User: The target is the DUF1805 domain-containing protein from Methanothrix soehngenii, and the binder is a nanobody.
Target sequence: MNHTRVQLKRKQAEGSVISPEPVNLVAVITDTEMVGSRAFDVQGLESFSYPATRPSQGSSIANIEDLLQGIIKEANPVAEKRGLKAGLMSRVALELL
Starting binder sequence: QVKLEESGGGSVQTGGSLRLTCAASGRTSSIIYIGWFRQAPGKEREFVSGINWRDGNTGYADSVKGRFTISRDNAKNTVDLQMNSLKPEDTAIYYCAAYGLDPNTGPGRLIDYWGQGTQVTVSS

In silico complex, binder last:
Amino acid sequence: MNHTRVQLKRKQAEGSVISPEPVNLVAVITDTEMVGSRAFDVQGLESFSYPATRPSQGSSIANIEDLLQGIIKEANPVAEKRGLKAGLMSRVALELL
Amino acid sequence: QVKLEESGGGSVQTGGSLRLTCAASGRTSSIIYIGWFRQAPGKEREFVSGINWRDGNTGYADSVKGRFTISRDNAKNTVDLQMNSLKPEDTAIYYCAAYGLDPNTGPGRLIDYWGQGTQVTVSS
Repeated sequence: MNHTRVQLKRKQAEGSVISPEPVNLVAVITDTEMVGSRAFDVQGLESFSYPATRPSQGSSIANIEDLLQGIIKEANPVAEKRGLKAGLMSRVALELL
Repeated sequence: QVKLEESGGGSVQTGGSLRLTCAASGRTSSIIYIGWFRQAPGKEREFVSGINWRDGNTGYADSVKGRFTISRDNAKNTVDLQMNSLKPEDTAIYYCAAYGLDPNTGPGRLIDYWGQGTQVTVSS
């Protein structure tokens, strides 16, 4: 498991990569919300009131940079209330907060 | 260091079409994402559509999916928003915003630039 600091405008986030073969599980997590690759159940996290989004289901998300440059395709309702909306680039959405 | 100019706004009837253009000039090599936002009177600014400048992937707010199409022209440094099947609810000032990374900061700071806005009015 690899951890990377991600510097945002007003906060830091933690990027994590977990590598079960044949795929990588990739996430960027702040103290209040996350963006994760396709394996994360963003709608399931709504039941815990946890803001979560994920970019497109493309197979090319292998690292933190791929995730941050992806276009969000799914956001749970609590994430949307905080401005993490589908259609934004992940990095841009995280910076809006 | 980036300047944005919106054009193409105007008035149309319900069901009509308009094409907005956002022209970027200056240090455009730092741009990673361009988005369209809109603000109706008395309402908060809302996201409409965006495009990843590097790979061309697009995104749309649910309210405009299937009606609006965003595209780019890298040679002209422009982004267009084709708006079809317009409704009175689409009446707003439309702004383009460009987001770039500052290469002179450590982990790369995000910088945003905004245009002045262009009015779109859709009548019944």
All structures and outcomes here are computed: a structure model's view of the interface, not a lab assay, settles each verdict. Step one puts Y33F in CDR1 together with G108W in CDR3. After Y33F and G108W, how well does this binder bind?

Reply: Probably far less well than before, so the starting design stays the current lead. In the lead, the binder's Y33 lies against the target's I71, L88, M89 and V92, and its side chain hydrogen-bonds to the backbone of G87. F33 keeps a ring but has no hydroxyl, so it cannot make that bond. G108 offers a backbone hydrogen bond to the target's R91, where W adds a large side chain. The model finds no reliable placement for the variant, so its new contacts can't be read, and the two mutations can't be told apart.

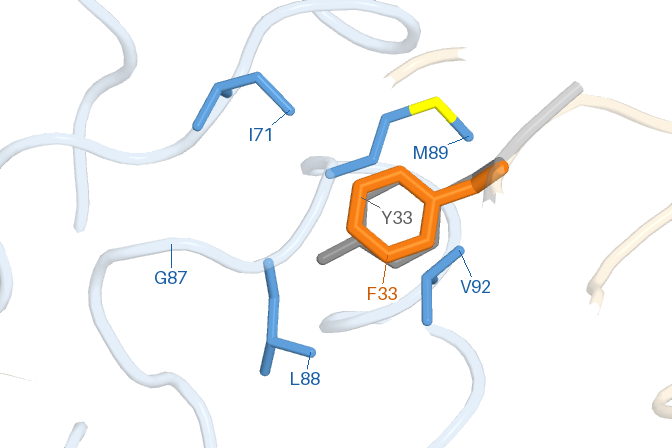
Y33F near target residues I71, G87, L88, M89 and V92, with the old side chain gray, the new one orange and the target blue; the variant is laid onto the earlier pose. Only one of the repeated predictions is pictured each time, with dashes for its possible hydrogen bonds; the discussion ignores those that don't recur across predictions.

User: Step two changes three positions in the starting design: I32R in CDR1, plus G50P and G59R in CDR2. Could you describe how this variant fares against the target compared with the current lead?

Reply: It is predicted to fare far worse, and the lead is unchanged. I32 is a greasy side chain resting on the target's M89, while G50 only grazes G87 and G59 only grazes I71 and G87. The likely trouble is charge and bulk: R32 would set a positive, water-loving group against a hydrophobic methionine, and R59 would bring another long one to a spot that held no side chain. The variant's pose is too uncertain to show which mutation matters most.

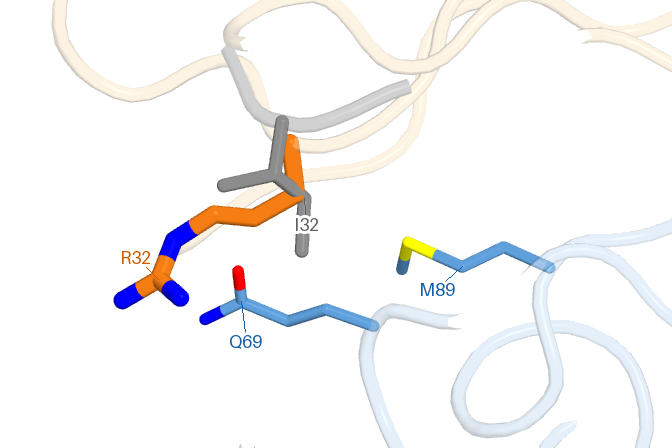
I32R near target residues Q69 and M89, with the variant laid onto the earlier pose.

User: Step three pairs two CDR3 mutations, Y99F and G108Y, again on the starting design. Should they go into the affinity-maturation round?

Reply: Optional; predicted binding seems unaffected, and the lead stays as it was. Y99 packs against the target's V92, and F99 does the same. G108 bonds to R91 through its backbone, and Y108 keeps that bond, since changing a side chain need not disturb it. With both contacts intact, a level result makes sense. In this pose the hydroxyl of Y99 has no recorded partner, so losing it appears to cost little.

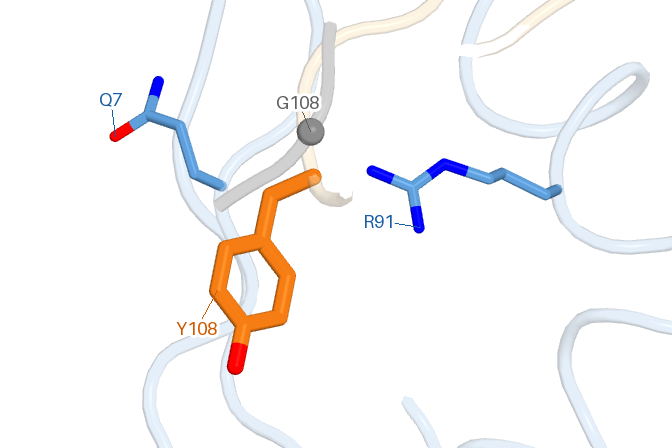
G108Y near target residues Q7 and R91.

User: Step four tries R54D in CDR2 with G106P and G108R in CDR3, on the same lead. After these three mutations, how well does the binder bind?

Reply: Probably about as well as before, so nothing is carried forward. R54 only brushes the target's Q69, and D54 loses even that. Position 106 has no lasting contact either before or after. R108 gives up the backbone hydrogen bond that G108 made to R91. The whole binder also settles into a somewhat different pose. The listed contacts show losses but no gains, so they don't explain why the prediction holds level.

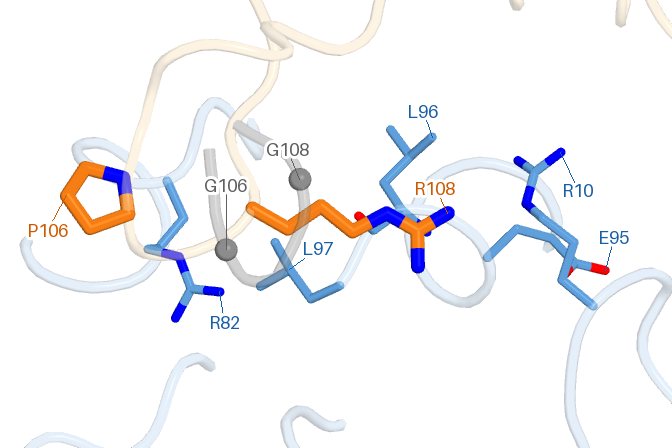
G108R and G106P near target residues R10, R82, E95, L96 and L97, with the old binder laid onto the new pose.

User: Step five combines Y33F in CDR1, G59R in CDR2 and P107D in CDR3, still on the starting design. How does that variant fare against the target compared with the current lead?

Reply: It is predicted to fare far worse, and the lead holds. Y33F again removes the hydroxyl that reaches the backbone of the target's G87. G59R places a long, charged side chain where glycine lightly touched I71 and G87, and I71 is a greasy neighbor that offers such a charge nothing. P107 had no steady contact to lose. No trustworthy pose emerges, so blame can't be divided, though the lost hydroxyl and the added charge are both plausible causes.

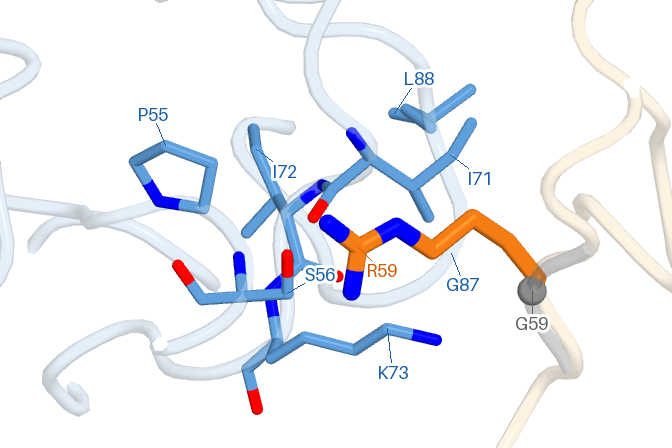
G59R near target residues P55, S56, I71, I72, K73, G87 and L88, with the variant laid onto the earlier pose.

User: Step six gives the starting design Y33M, G59R and G108D. Should these mutations go into the affinity-maturation round?

Reply: No; together they are predicted to undermine binding, though less drastically than the previous set. M33 is hydrophobic and could in principle sit near I71, L88, M89 and V92, but it lacks the hydroxyl that Y33 uses on the backbone of G87. G59R recurs here, and D108 sits where glycine's backbone met the target's R91. An acid near an arginine might sound helpful, yet the combination still loses. The model places this variant without confidence, so the cause stays open. The starting design remains the lead.

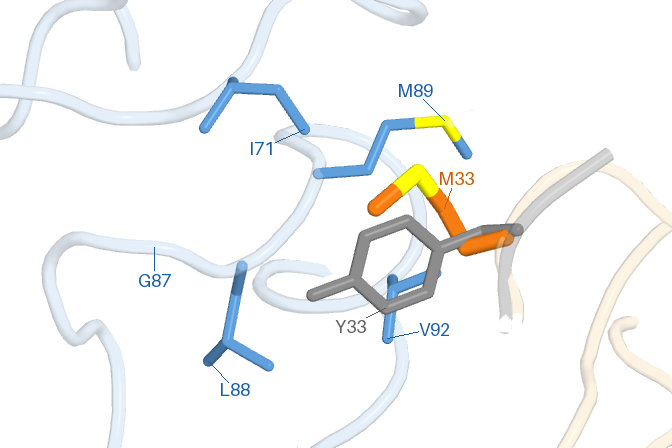
Y33M near target residues I71, G87, L88, M89 and V92, with the variant laid onto the earlier pose.

User: Step seven makes two CDR3 mutations in the starting design, G100I and I111F. Neither residue has a steady target contact beforehand. After G100I and I111F, how well does this binder bind?

Reply: Probably far better than before, and both mutations are carried into a new lead. F111 now packs on the target's V92, and I100 makes a backbone hydrogen bond to K9. The pose shifts, bringing Y99 against K9, M89 and R91 as well as V92. The cost is G108's backbone bond to R91. A likely reason is that an aromatic ring at 111 suits the hydrophobic V92, but the two mutations came together and neither can claim the gain alone.

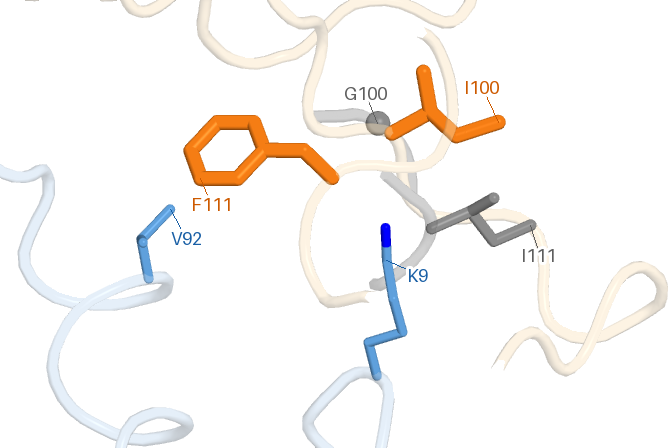
G100I and I111F near target residues K9 and V92.

User: Step eight starts from that new lead, with I32F in CDR1 and Y99G in CDR3. How does the variant fare compared with the current lead?

Reply: It is predicted to fare far worse, so the lead with I100 and F111 stays. Y99 now does a great deal: it packs on the target's K9, M89, R91 and V92 and hydrogen-bonds to E95. Glycine has no side chain to do any of this, which is the likeliest reason for the fall. I32F swaps one hydrophobic group for a larger one facing M89, and its share is unknown because the predicted pose isn't dependable.

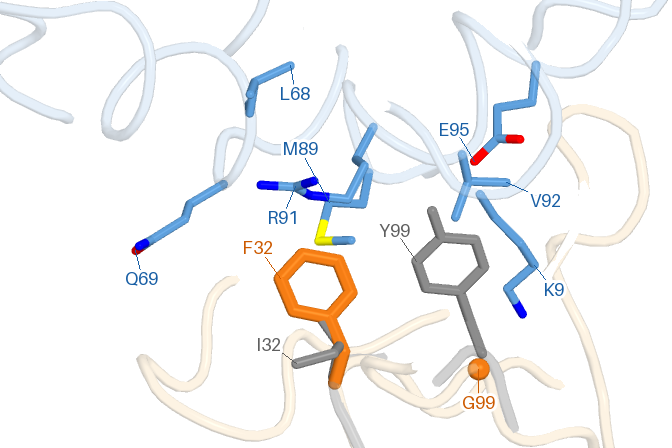
Y99G and I32F near target residues K9, L68, Q69, M89, R91, V92 and E95, with the variant laid onto the earlier pose.

User: Step nine puts Y33T, Y99R and P107A into the current lead. Should they go into the affinity-maturation round?

Reply: No; they are predicted to undermine binding severely, and the lead stands. Two aromatic contact residues go at once. T33 keeps a hydroxyl but loses the ring that covered the target's I71, L88 and M89. R99 brings a positive charge toward K9 and R91, which are positive too, so repulsion is a reasonable suspicion. P107 merely grazed R10. The new pose can't be trusted, so the three effects remain tangled.

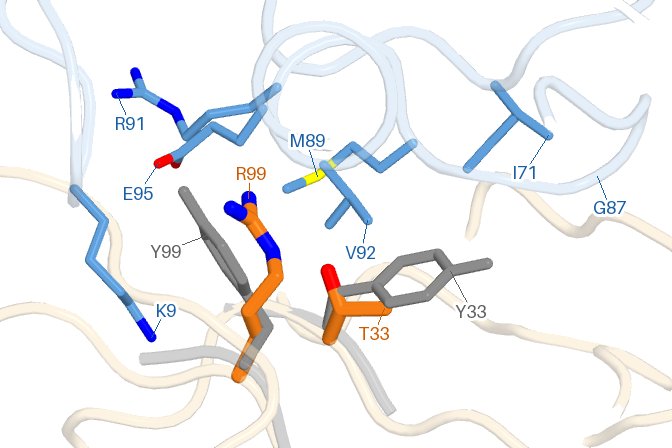
Y99R and Y33T near target residues K9, I71, G87, M89, R91, V92 and E95, with the variant laid onto the earlier pose.

User: Step ten tests G108M and F111Y, both in CDR3 of the current lead. After G108M and F111Y, how well does this binder bind?

Reply: Probably far less well than before, and neither mutation is kept. Here the contacts can be read. F111 had packed on the target's V92, but Y111 holds nothing steadily. M108 only skims Q7 and R91, much as G108 skimmed R10. Y99 also loses its packing on K9, M89 and R91. Small gains elsewhere, such as N52 on I71 and L110 on R91, don't make up for this. The added hydroxyl may suit the greasy V92 poorly, though G108M could share the blame.

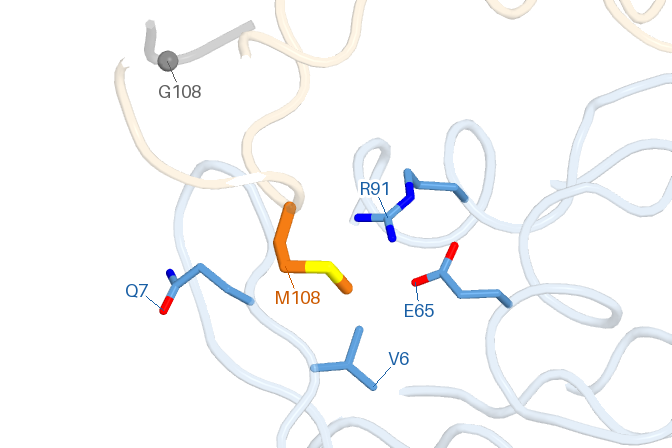
G108M near target residues V6, Q7, E65 and R91, with the old binder laid onto the new pose.

User: Step eleven applies N52M in CDR2 and Y99F and I100A in CDR3 to the current lead. How does this variant fare against the target?

Reply: It is predicted to fare far worse than the lead, which is unchanged. N52's side chain hydrogen-bonds to the backbone of the target's Q69, and methionine cannot replace that bond. F99 likewise lacks the hydroxyl of Y99, which bonds to E95 in this pose. I100 contacts K9 through its backbone, so A100 need not lose that link. The two missing polar groups are the likelier problem, but the model gives no firm pose to confirm it.

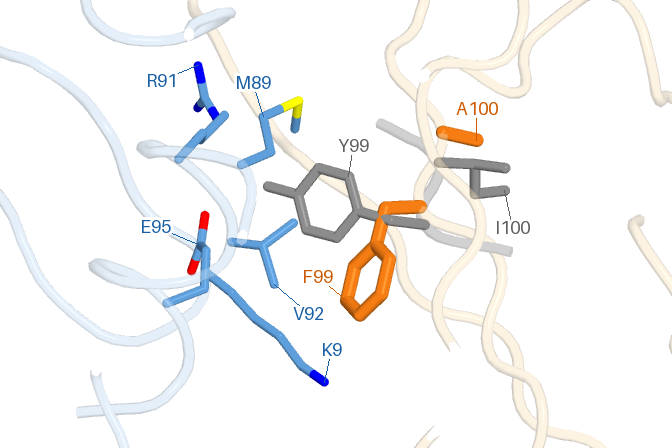
Y99F and I100A near target residues K9, M89, R91, V92 and E95.

User: Step twelve keeps N52M and Y99F but leaves I100 alone and adds R109S, again on the current lead. Should this set go into the affinity-maturation round?

Reply: No; it is predicted to undermine binding, by a plain margin rather than a large one. This pose is readable. M52 packs on the target's Q69, I71 and M89 but gives up N52's hydrogen bond to Q69. F99 keeps all of Y99's packing on K9, M89, R91 and V92, yet loses the bond to E95. S109 trades a faint touch on R10 for one on K9. The inference is that extra greasy contact doesn't repay two lost hydrogen bonds. The lead is unchanged.

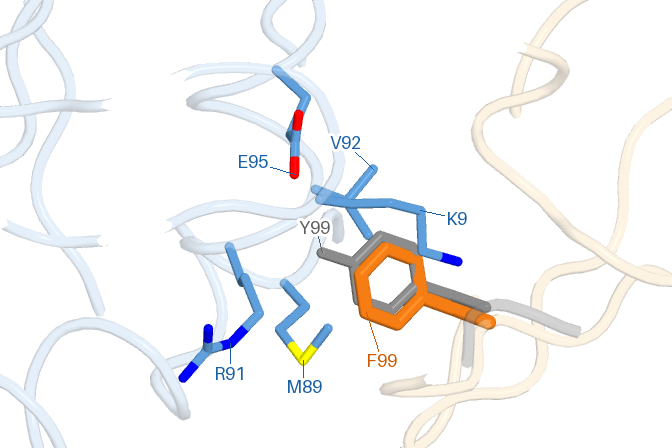
Y99F near target residues K9, M89, R91, V92 and E95.

User: Step thirteen introduces G59N in CDR2 and Y99E in CDR3 on the same lead. After G59N and Y99E, how well does the binder bind?

Reply: Probably far less well than before, so the lead stays. E99 has no aromatic ring to lay on the target's M89 and V92, and it carries a negative charge toward E95, which is also negative. That mismatch is a plausible cause, even with K9 and R91 close by. N59 adds a polar side chain where glycine just grazed I71 and G87. With no dependable pose, its part can't be separated out.

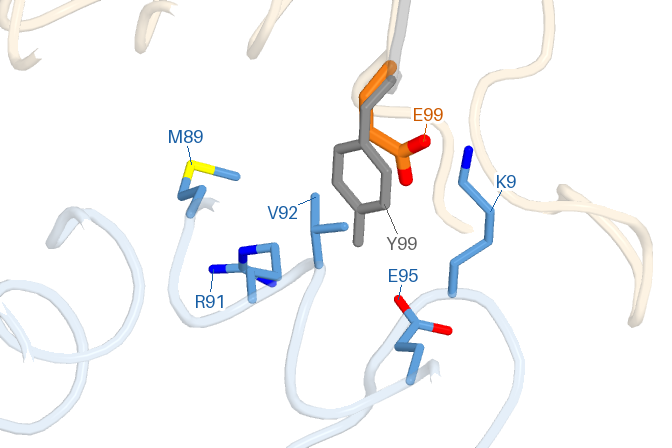
Y99E near target residues K9, M89, R91, V92 and E95, with the variant laid onto the earlier pose.

User: Step fourteen combines Y33F, G50L and L110F in the current lead. How does that variant fare?

Reply: It is predicted to fare far worse, and none of the three is kept. Y33F once more drops the hydroxyl that bonds to the backbone of the target's G87. G50L adds bulk beside that same glycine. L110 packs on R10, V92, E95 and L96 and bonds to K9 through its backbone; F110 is hydrophobic too, but larger. Lost hydrogen bonding and crowding are both possible, and the uncertain pose doesn't decide between them.

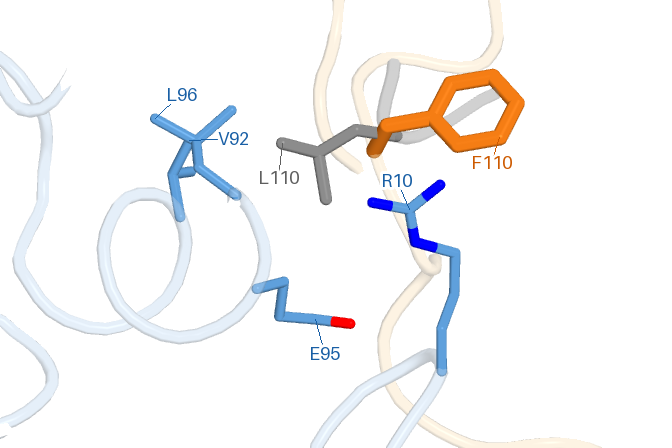
L110F near target residues R10, V92, E95 and L96, with the variant laid onto the earlier pose.

User: Step fifteen makes I100Y and D112I in CDR3 of the current lead. Should they go into the affinity-maturation round?

Reply: No; they are predicted to undermine binding badly, and the lead holds. D112 forms a salt bridge with the target's K9. Isoleucine is uncharged and can't form one, which is the most natural explanation. I100 also meets K9, but through its backbone, so the effect of a tyrosine side chain there is harder to judge. The variant has no reliable pose.

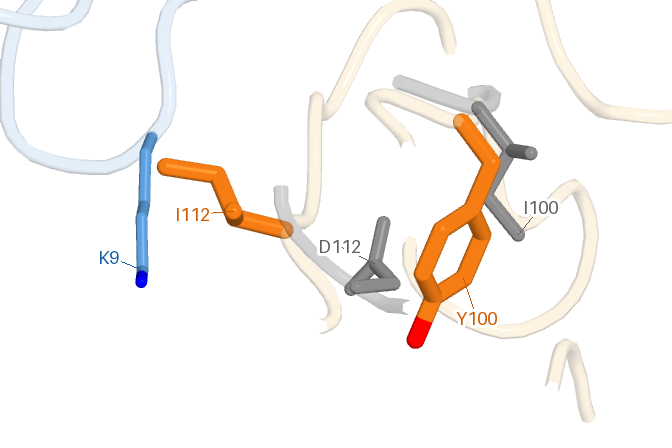
D112I and I100Y near target residue K9.

User: Step sixteen pairs G59T in CDR2 with F111Y in CDR3, on the same lead. After G59T and F111Y, how well does this binder bind?

Reply: Probably far less well than before, so the lead remains. F111Y again puts a hydroxyl on the ring that packs against the target's hydrophobic V92, which may be unwelcome. T59 adds a side chain where G59 slipped past I71 and G87 with only light contact. The pose is unclear, and both changes are suspects. F111Y has now failed in two different pairings, which is suggestive but not proof.

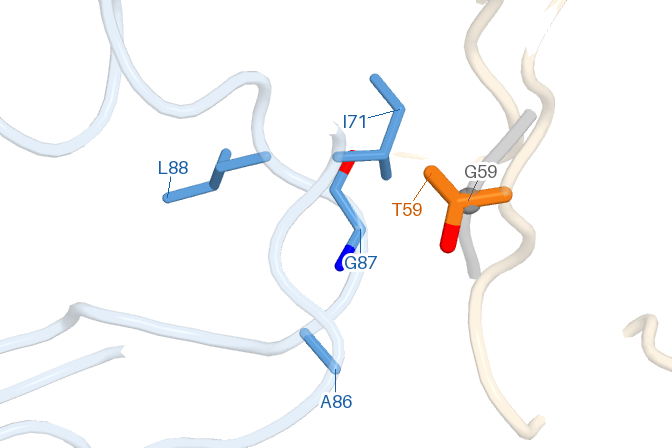
G59T near target residues I71, A86, G87 and L88.

User: Step seventeen brings T58P in CDR2 with I100A and L110V in CDR3. How does the variant fare compared with the current lead?

Reply: It is predicted to fare better, by a plain margin, and all three mutations join the new lead. A100 and V110 both keep their backbone hydrogen bonds to the target's K9. The smaller V110 still packs on R10, E95 and L96, though no longer on V92. P58 grazes I71 just as T58 did. Elsewhere, N57 gains packing on I71 while Y99 leaves M89. These mixed changes don't fully explain the improvement, but they suggest that trimmed side chains suffice at 100 and 110.

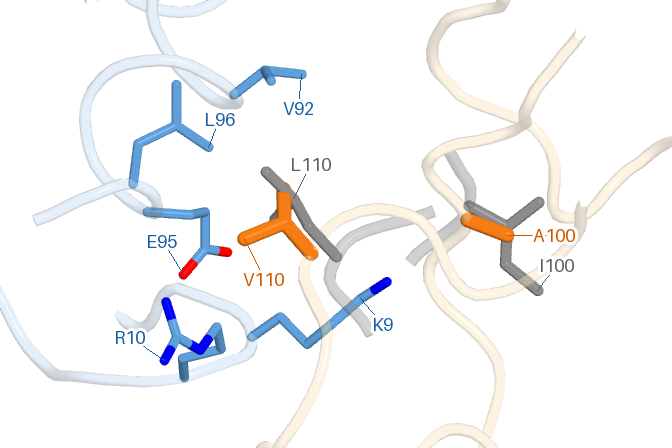
L110V and I100A near target residues K9, R10, V92, E95 and L96.

User: Step eighteen tries R54Q, Y99I and V110I on this newest lead. Should they go into the affinity-maturation round?

Reply: No; they are predicted to undermine binding severely, and the lead from the previous step stands. I99 keeps contact with the target's K9 and V92 but loses R91, E95 and the hydrogen bond to E95. I110 packs as V110 did, yet its backbone bond to K9 is gone, as are A100's bond and L101's packing on K9. Q54 touches Q69 as faintly as R54. Isoleucine has neither ring nor hydroxyl to replace tyrosine's, a likely contributor.

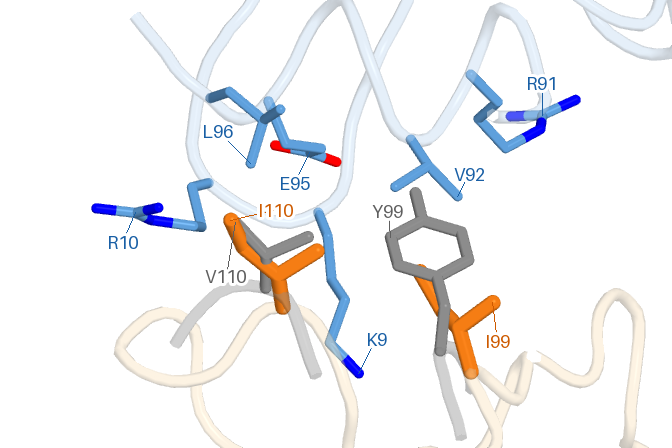
V110I and Y99I near target residues K9, R10, R91, V92, E95 and L96.

User: Which design is best overall?

Reply: The one from step seventeen. Relative to the start it carries T58P, G100A, L110V and I111F, and it is predicted to be far better, with a moderately confident interface.
Final binder sequence: QVKLEESGGGSVQTGGSLRLTCAASGRTSSIIYIGWFRQAPGKEREFVSGINWRDGNPGYADSVKGRFTISRDNAKNTVDLQMNSLKPEDTAIYYCAAYALDPNTGPGRVFDYWGQGTQVTVSS

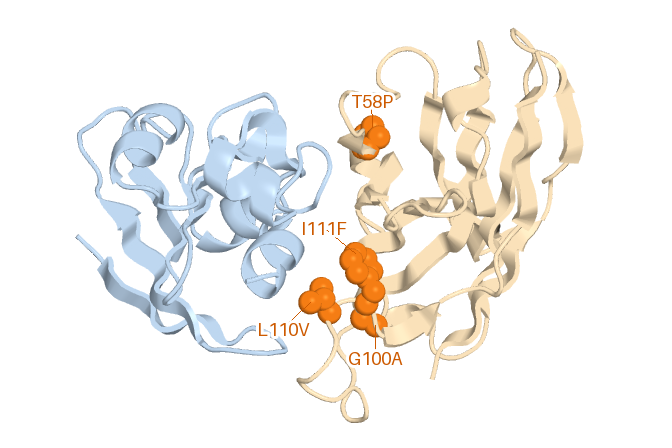
The whole final complex, with the target pale blue, the binder pale orange and the side chains that differ from the start as orange spheres.

User: So what does this target want from a binder?

Reply: The predictions favor aromatic and hydrophobic side chains over the target's I71, L88, M89 and V92, ringed by well-placed polar contacts. At 33, keep tyrosine: F, M and T all appear in losing sets, though never alone. At 99, tyrosine suits the improved pose, where it packs and bonds to E95; F was harmless only in the original pose, and G, R, E and I all sat in losing sets. At 111, favor phenylalanine over tyrosine against V92.

N52 is worth keeping for its bond to Q69, and D112 for its salt bridge with K9. Positions 100 and 110 meet K9 through their backbones, and small alanine and valine serve well there.

Avoid adding side chains at G59, since R, N and T all came with losses, and be wary of charge facing M89 at 32. Position 108 tolerated Y and R in the original pose, but W, D and M came in losing sets. One loose end is the binder's D62, which sits near the target's E80 with the same negative charge. Most mutations were tested in company, so these are leanings, not settled rules.